The starting design is an antibody Fv that sits across helix, strand and loop residues of a bacterial VapC family toxin from a type II toxin-antitoxin system. All structures and effects on binding described here come from computation, not experiment.

Target: MILTPDASVLLKWILPGDDEQDTDAALALRDEAVAGILDLVVPQLWIYEVGNTLARRFPDDAEALLASLADFGLAEARLDSNWRRRAVSLSVTYEVAFYDAAYHAVALGLGGVFVTADERYVRRASRAGSISSLRLWRTR

Starting design: VH: QVQLVQSGAEVKKPGASVKVSCKAFGYTFTSYYIHWVRQAPGQGLEWVGWIYIKKGNTRYAQKFQGRVTMTRDTSISTAYMELSRLRSDDTAVYYCARSPPGVARRYLDYWGQGTMVTVSS VL: DIQMTQSPSSVSASVGDRVTIACQASQSVFNALNWYQQRPGKAPQLLIYKTSSLQSGVPSRFSGSGSGTDFTLTINSLQPEDFATYYCQQSMFGTATFGGGTKLEIK

The predicted pose of the binder on its target:
């Protein structure tokens, strides 16, 4: 099964948890990927989004934290014309930020599931399919 | 310092089974996958499958499904591959190799020395 | 299972030459593509992982590139120790299938 976690999920693997439920769900997802149960694919822009957040919020530790995520070795999807079309359509139709739609478009194109801690995005775009909130994610 | 040491050469008759061992040294055995890869004489590399040591779960190439079983004993840091109902075209060198966990991290960074398995009547 | 096709199956070259080896996947493997060198009578050794990252101890004359379905290994300024067989291997979708290999021989 292919999953596309966004920055909100990835950051929970390396940062101190302040929401125990979401942190536990993110770590369980990571553990399932390590066990070979899940395949994780993200758009190449993931590192810019995570890097920006780390540099702004944790400047003293940002390089080491980013290195530890990069060392996990996430598979990266390229931004082709079909992905671009899907990402723009999601962003326009559901009025969601393009950077978030970029992850959702990867999952749609691969027949996978976009997993995010952003409950607002889920509420707006759930009708497009291939999406789950982090809290509700269950591996079959 | 990382080292994988395999059991010695085997000669088997068609229809028999073979079990090859792979003992790990110099790293935390439970944190890695062990893959098995074979190479028939004069031929290329053929992936057989992996075992994730921590959980003991496995994945096999379709060609070997139903004939191969991969196991491990964490108390002695040893992985095993058993191939049943042997045929002459199973004659090959069988390698074990490790990989780190993760989706795009199944690259085989350290290899055993190989175990020759010969199947002849 | 994903099919991996290497080309050429063999190549003859001289010390100092630049050699390229191609690998094609039957479907996208994203950047999850690795390269191995195997000298005669020896186990394979990892050269490059994740398309373009050099394994520790691998000379900088080796490089990898590509994405999706099409990948290339390049050896600049070939050395005597580089005459070996090279394999690509995909590491996506929970599997680890190899290409058929490319034998690099002295001209």
């Amino acid at each position: 099964m292919i999953l596309t976690p966004d920055a909100s999920v990835l950051l929970k693997w390396i940062l101190p948890g302040d929401d125990e439920q979401d942190t536990d769900a993110a770590l369980a997802l990571r553990d399932e990927a390590v066990a070979g149960i899940l395949d994780l694919v993200v758009p190449q822009l993931w590192i810019y989004e995570v890097g920006n957040t780390l540099a702004r919020r944790f400047p003293d530790d940002a390089e080491a934290l980013l290195a530890s995520l990069a060392d996990f070795g996430l598979a990266e999807a390229r931004l082709d014309s079909n992905w671009r079309r899907r990402a723009v359509s999601l962003s326009v139709t559901y009025e969601v930020a393009f950077y978030d739609a970029a992850y959702h478009a990867v999952a749609l194109g691969l027949g996978g599931v976009f997993v995010t801690a952003d409950e607002r995005y889920v509420r707006r775009a759930s009708r497009a399919g291939s999406i789950s909130s982090l809290r509700l994610w269950r591996t079959r | 310092q990382v080292q994988l040491v395999q059991s010695g050469a085997e000669v088997k008759k068609p229809g028999a089974s073979v079990k090859v061992s792979c003992k790990a040294f110099g790293y935390t055995f439970t944190s890695y996958y062990i893959h098995w890869v074979r190479q028939a004489p004069g031929q290329g590399l053929e992936w057989v499958g992996w075992i994730y040591i921590k959980k003991g779960n496995t994945r096999y190439a379709q060609k070997f499904q139903g004939r191969v079983t991969m196991t491990r004993d964490t108390s002695i840091s040893t992985a095993y591959m058993e191939l049943s109902r042997l045929r002459s075209d199973d004659t090959a060198v069988y390698y074990c190799a490790r990989s780190p966990p993760g989706v795009a991290r199944r690259y085989l960074d350290y290899w055993g020395q190989g175990t020759m398995v010969t199947v002849s009547s | 299972d994903i099919q991996m096709t290497q080309s050429p199956s063999s190549v003859s070259a001289s010390v100092g030459d630049r050699v390229t080896i191609a690998c094609q996947a039957s479907q996208s493997v994203f950047n999850a593509l690795n390269w191995y060198q195997q000298r005669p009578g020896k186990a394979p050794q990892l050269l490059i992982y994740k398309t373009s990252s050099l394994q520790s101890g691998v000379p900088s004359r080796f490089s990898g590139s590509g994405s999706g379905t099409d990948f290339t290994l390049t050896i600049n300024s070939l050395q005597p120790e580089d005459f070996a067989t090279y394999y690509c291997q995909q590491s996506m979708f929970g599997t680890a299938t190899f290409g058929g290999g490319t034998k690099l021989e002295i001209k």

Binder residues are marked HC (heavy chain) or LC (light chain), and unmarked residues are the target's. Numbering is sequential along each chain.

HC Tyr33, HC Trp50, HC Tyr52 and HC Asn57 gather around the end of a target helix at Val34, Ala35 and Gly36. CDR-H3 reaches over to Asp39, Leu40 and the stretch from Asp71 to Ala75. The light chain covers the neighbouring strands, with LC Phe30 lying against Val41, Ala75, Glu76, Ala77 and Leu110.

How does binding respond to swapping HC valine 103 to leucine?

Prediction: Impaired binding. In the parent, the best design so far, this CDR-H3 valine rests on Asp39 and Leu40. Leucine is also hydrophobic but reaches farther and may fit less well. The mutant cannot be placed reliably on the target, so that reason is tentative. Valine stays.

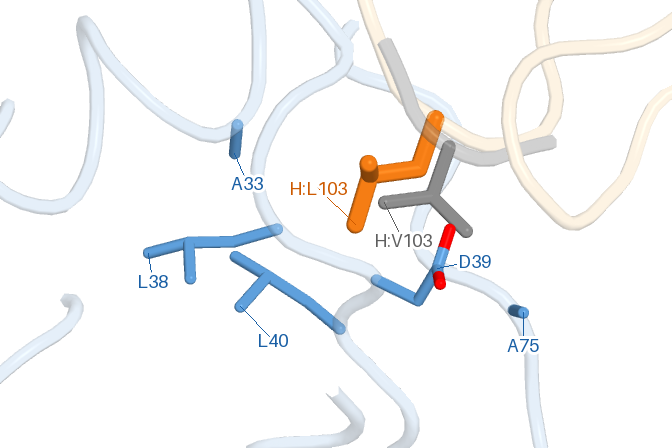
HC valine 103 to leucine near Asp39 and Leu40, with the old side chain gray, the new one orange and target residues blue. Throughout, dashed lines are the polar contacts of just the one model drawn; the text goes by what most predictions agree on, which may be fewer bonds.

Is HC tyrosine 52 to phenylalanine an improvement on the parent?

Prediction: No, a step backward. HC Tyr52, in CDR-H2, lies against Val34 and Ala35. The swap removes only the hydroxyl, which suggests that this group is useful, but the mutant's modelled position is too uncertain to show how. Tyrosine is kept.

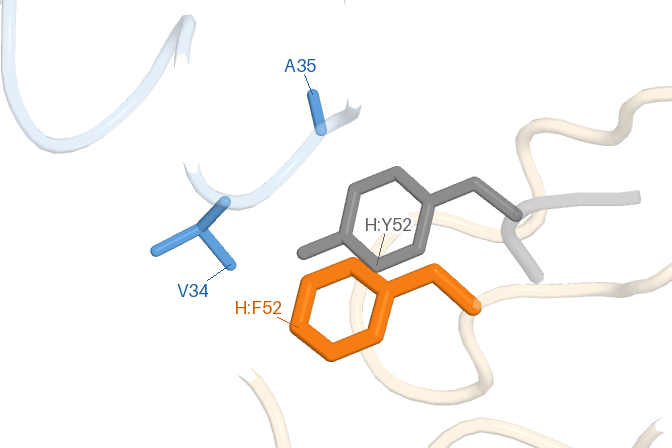
HC tyrosine 52 to phenylalanine beside Val34 and Ala35.

Is pairing HC tryptophan 50 to asparagine with LC glycine 94 to proline harmful or helpful to the complex?

Prediction: Very harmful. In the parent, HC Trp50 covers Gly36, and the backbone of LC Gly94 hydrogen-bonds to Asp39. Asparagine offers far less surface than tryptophan, while proline restricts the backbone and lacks an amide hydrogen. Either could be costly, but the swaps come together and give no dependable structure. Both are dropped.

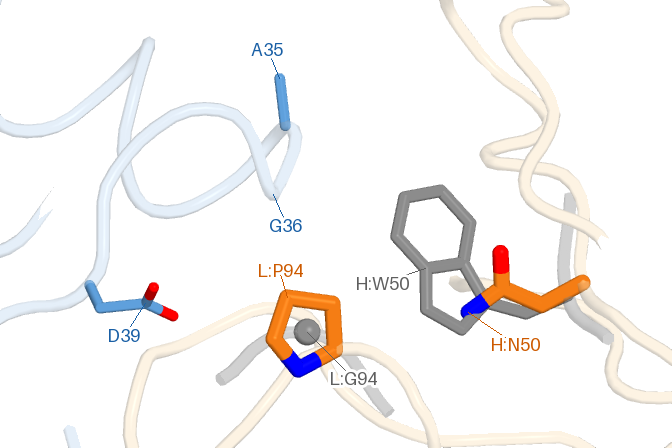
HC tryptophan 50 to asparagine and LC glycine 94 to proline, laid onto the parent's pose, with Ala35, Gly36 and Asp39.

What is the binding outcome of HC arginine 105 to asparagine?

Prediction: Greatly improved binding. The arginine in CDR-H3 lies along Asp71, Phe72 and Gly73 and hydrogen-bonds to the Asp71 backbone, whereas asparagine only grazes Gly73. However, HC Val103 gains a backbone-to-backbone hydrogen bond with Phe72 and contact with Leu74, though HC Trp50 leaves Gly36. The shorter side chain probably lets the loop settle more snugly. This mutant becomes the parent.

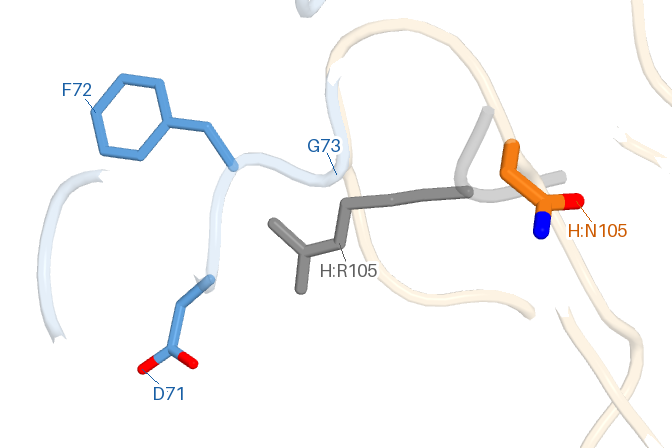
HC arginine 105 to asparagine with Asp71, Phe72 and Gly73.

Does HC glycine 102 to threonine improve on this parent?

Prediction: Yes, an improvement. Glycine at this CDR-H3 position merely brushes Ala33, Val34 and Phe72. Threonine sits against Phe72 and Gly73, and LC Phe93 picks up contact with Asp39. A small branched side chain plausibly adds surface while steadying a flexible loop. The swap is carried forward.

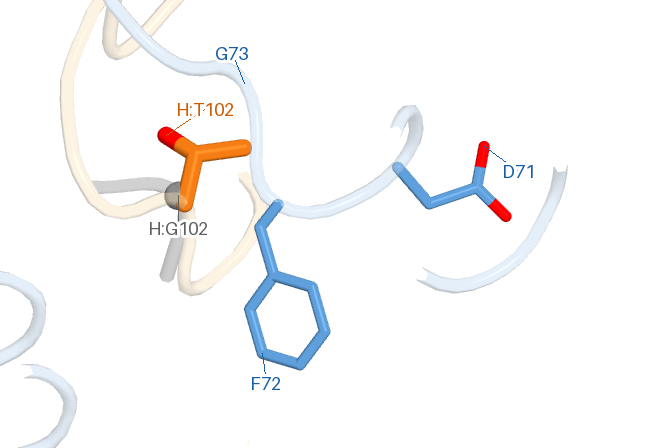
HC glycine 102 to threonine next to Asp71, Phe72 and Gly73.

Do HC asparagine 57 to arginine and HC threonine 102 to glycine together harm or help the complex?

Prediction: They harm it. HC Arg57, in CDR-H2, keeps the asparagine's hydrogen bond to the Ala35 backbone and adds packing against Ala35 and Ile37. But HC Gly102 gives up the threonine's hold on Phe72 and Gly73. Packing is also lost between HC Tyr52 and Ala35, HC Val103 and Trp13, and LC Asn31 and Glu76. Removing the threonine may be enough to explain this, leaving the arginine's effect unclear. The parent stands.

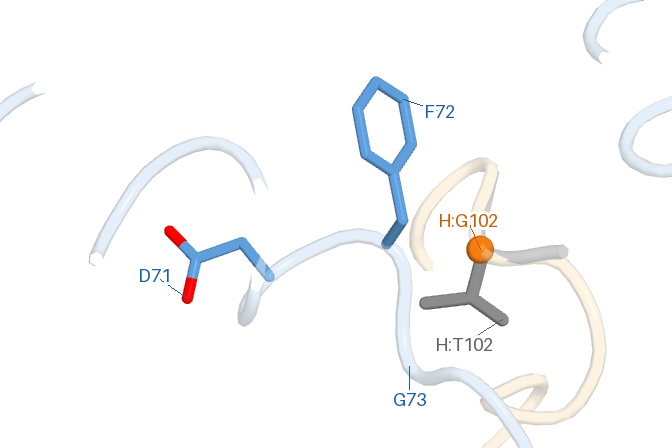
HC threonine 102 to glycine by Asp71, Phe72 and Gly73.

How does binding fare with HC arginine 106 to histidine?

Prediction: Impaired binding. From CDR-H3, the arginine hydrogen-bonds to the backbone of Ala33 and Val34, while histidine makes no lasting contact. HC Tyr33 gains packing on Val34, and HC Tyr52 loses Ala35. Backbone carbonyls at the end of a helix suit a long, positively charged donor, and histidine is probably too short to reach them. Arginine stays.

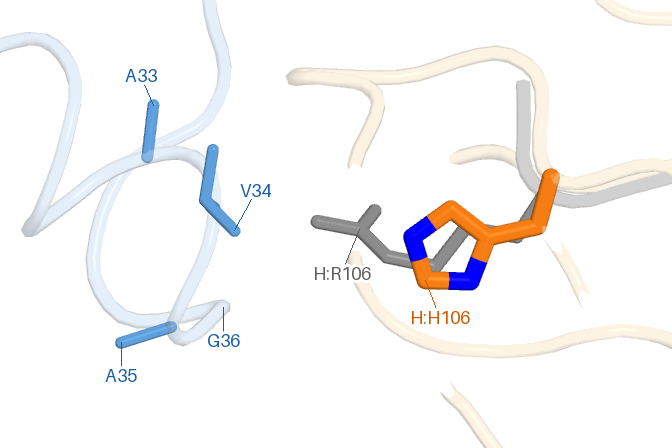
HC arginine 106 to histidine with Ala33, Val34, Ala35 and Gly36.

Is the mutant with LC alanine 32 to valine and LC phenylalanine 93 to tyrosine better than the parent?

Prediction: Yes, it is better. LC Ala32, in CDR-L1, has no consistent contact, but valine reaches Ala75. In CDR-L3, LC Tyr93 keeps the backbone hydrogen bond to Asp39 without the phenylalanine's packing on Ile2 and Asp39. HC Asn105 gains a backbone bond with Gly73 and HC Tyr33 leans on Val34, while HC Tyr52 leaves Ala35. The added hydrophobic contact may help, though neither swap can be credited alone. Both join the parent.

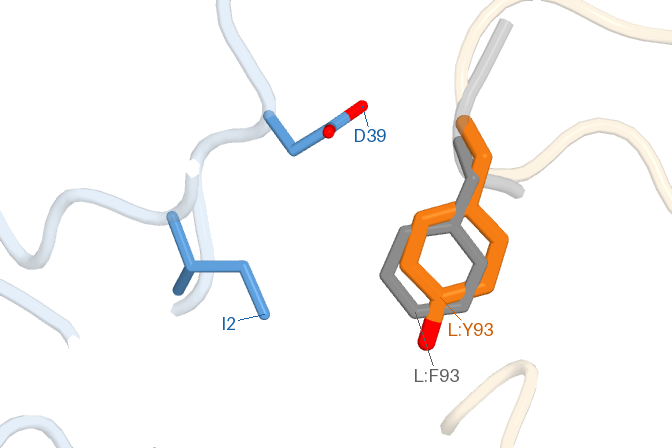
LC phenylalanine 93 to tyrosine near Ile2 and Asp39.

Is HC threonine 102 to glycine, on its own, harmful or helpful?

Prediction: Harmful. Packing against Phe72 and Gly73 gives way to a faint touch on Val34 and Phe72, with no contact changes elsewhere. This supports the idea that the threonine side chain itself contributes, and it is retained.

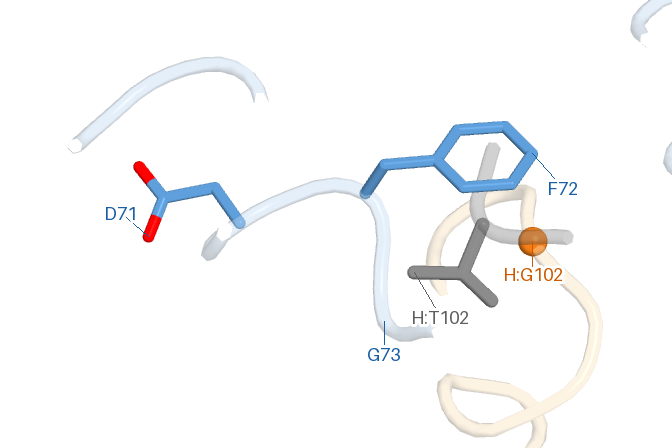
HC threonine 102 to glycine alongside Asp71, Phe72 and Gly73.

What does HC threonine 102 to aspartate do to binding?

Prediction: It impairs binding. Aspartate still meets Phe72 and Gly73, but the hydrogen bonds from HC Asn105 to Gly73 and from HC Arg106 to Val34 disappear, as does the packing of HC Tyr33 on Val34. Filling the space seems insufficient, and a negative charge near Phe72 and Asp71 may unsettle the loop. Threonine remains.

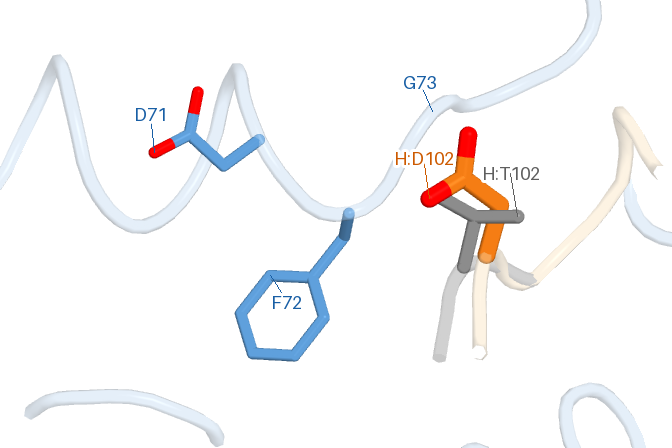
HC threonine 102 to aspartate with Asp71, Phe72 and Gly73.

Does combining HC arginine 59 to lysine with LC tyrosine 93 to leucine improve on the parent?

Prediction: No, a step backward. HC Arg59, in CDR-H2, hydrogen-bonds to the Gly36 backbone, whereas lysine has the same charge but finds no stable partner. LC Leu93 preserves the backbone bond to Asp39. HC Tyr52 regains Ala35, and HC Tyr33 loses its packing on Val34. The lost arginine bond is a plausible cause, though the leucine may share responsibility. Neither is kept.

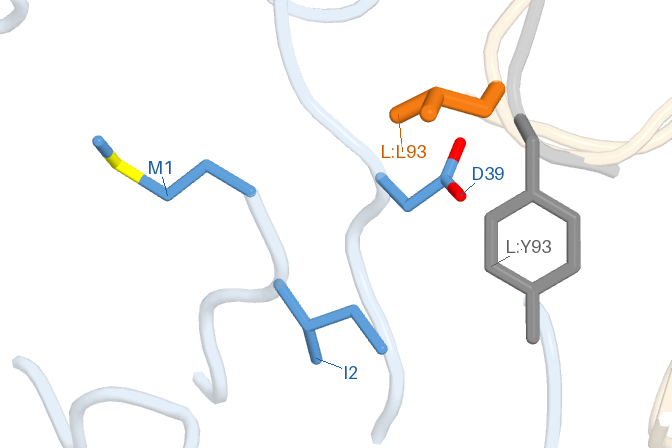
LC tyrosine 93 to leucine beside Met1, Ile2 and Asp39.

Is LC asparagine 31 to tyrosine harmful or helpful to the complex?

Prediction: Very harmful. This CDR-L1 asparagine rests on Glu76 and hydrogen-bonds to its backbone. Tyrosine touches Gln44 and Glu76 but forfeits the bond, and LC Phe30 loses Ala75. A new salt bridge between LC Lys50 and Glu76 apparently cannot compensate. The strand seems to suit a small polar partner better than a bulky ring, and asparagine stays.

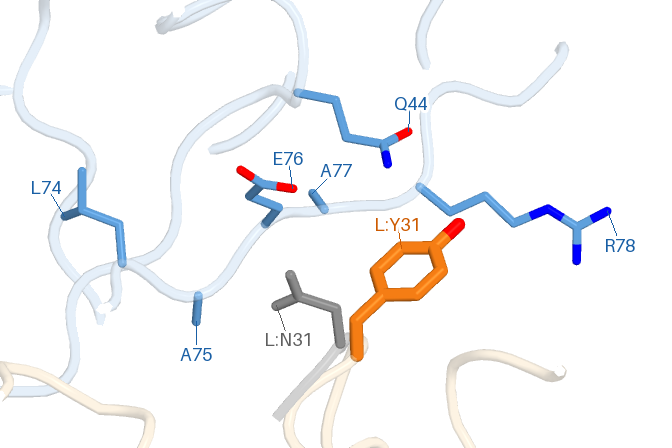
LC asparagine 31 to tyrosine with Gln44, Ala75 and Glu76.

What is the binding outcome of HC asparagine 57 to aspartate together with HC valine 103 to aspartate?

Prediction: Severely impaired binding. HC Asp57 loses the bond to the Ala35 backbone, as expected if a carboxylate replaces a hydrogen-bond donor. HC Val103 nestles among Trp13, Ala33, Phe72 and Leu74. Aspartate there meets Ala33, Leu40 and Phe72, trading the backbone bond with Phe72 for a bond to the Leu40 backbone. HC Thr102 and HC Asn105 both lose their hold on Gly73. Burying a charge in this hydrophobic patch is probably costly, but the swaps' effects cannot be separated. Both are discarded.

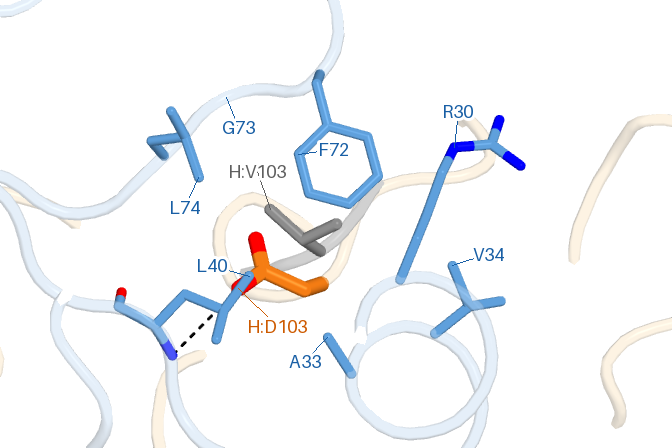
HC valine 103 to aspartate among Ala33, Leu40, Phe72 and Leu74.

Is HC alanine 104 to leucine an improvement on the parent?

Prediction: No, a large step backward. The alanine touches Ala75 and pairs its backbone with that of Gly73. Leucine reaches Asp39, Leu40, Leu74 and Ala75 but loses that hydrogen bond. Although LC Lys50 gains a bond to the Leu74 backbone, packing is lost between HC Thr102 and Gly73, HC Val103 and Trp13, and HC Tyr33 and Val34. The extra bulk likely wedges CDR-H3 out of place. Alanine is kept.

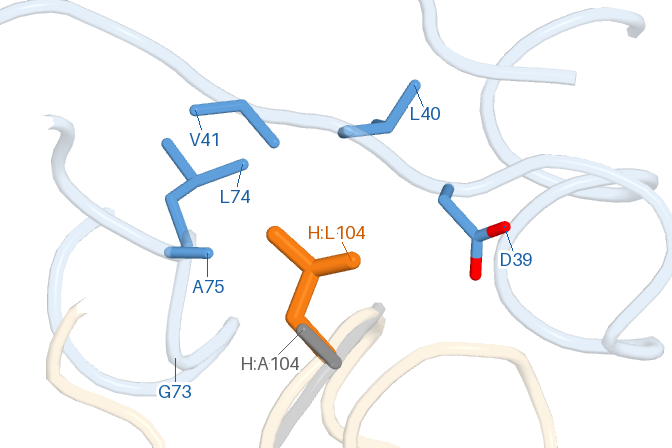
HC alanine 104 to leucine with Asp39, Leu40, Gly73, Leu74 and Ala75.

Does HC valine 103 to proline harm or help the complex?

Prediction: It harms it. Proline keeps Trp13, Ala33 and Phe72 and exchanges Leu74 for Val34, but the backbone bond with Phe72 is gone. HC Ala104 gains Leu74, and LC Lys50 meets Gly73. HC Asn105 now touches Gly73 without bonding to it, HC Thr102 loses Gly73, and LC Phe30 loses Ala77. Proline's rigid ring and missing amide hydrogen probably disrupt the backbone pairing. Valine stays.

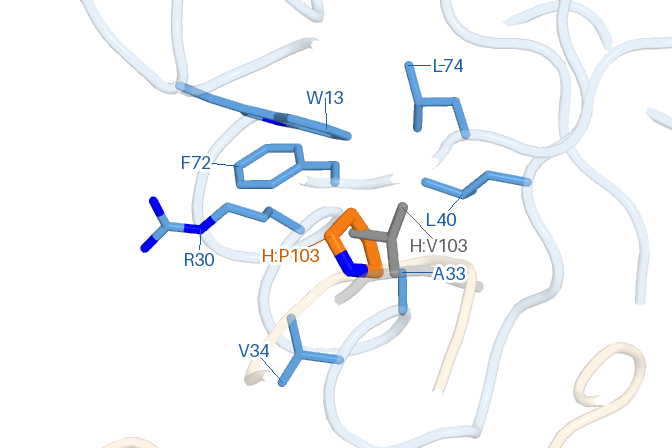
HC valine 103 to proline amid Trp13, Ala33, Val34, Phe72 and Leu74.

The best design overall carries HC arginine 105 to asparagine, HC glycine 102 to threonine, LC alanine 32 to valine and LC phenylalanine 93 to tyrosine. Its interface is modelled with confidence, and its predicted binding is far better than that of the start.

Best design: VH: QVQLVQSGAEVKKPGASVKVSCKAFGYTFTSYYIHWVRQAPGQGLEWVGWIYIKKGNTRYAQKFQGRVTMTRDTSISTAYMELSRLRSDDTAVYYCARSPPTVANRYLDYWGQGTMVTVSS VL: DIQMTQSPSSVSASVGDRVTIACQASQSVFNVLNWYQQRPGKAPQLLIYKTSSLQSGVPSRFSGSGSGTDFTLTINSLQPEDFATYYCQQSMYGTATFGGGTKLEIK

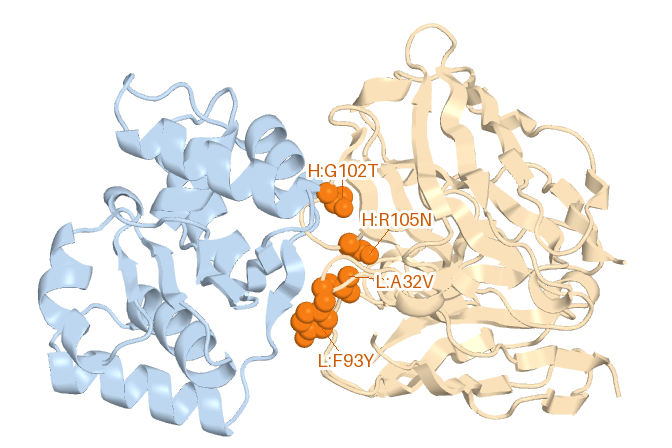
The whole final complex, with the target pale blue, the binder pale orange and side chains that differ from the start as orange spheres.

What does this target want from a binder?

The predictions favor a CDR-H3 that lies close enough to pair its backbone with Phe72 and Gly73. That calls for compact, uncharged side chains: threonine at HC 102, valine at HC 103 in the hydrophobic patch by Trp13 and Leu74, alanine at HC 104 and asparagine at HC 105. Around the backbone from Ala33 to Gly36, they favor hydrogen-bond donors, most clearly HC Arg106, with HC Tyr52 packed alongside. HC Asn57, HC Arg59 and HC Trp50 fit this picture, although they are varied only in pairs of swaps.

On the light chain, the favored arrangement has a small polar LC Asn31 bonded to the Glu76 backbone, hydrophobic LC Phe30, LC Val32 and LC Met92 around Ala75, and the backbone of LC Tyr93 bonded to Asp39. The predictions argue against bulk at HC 104 or LC 31, glycine or aspartate at HC 102, and leucine, proline or probably aspartate at HC 103. Extra side-chain contact appears to be a poor trade when it breaks the backbone pairing between CDR-H3 and the target.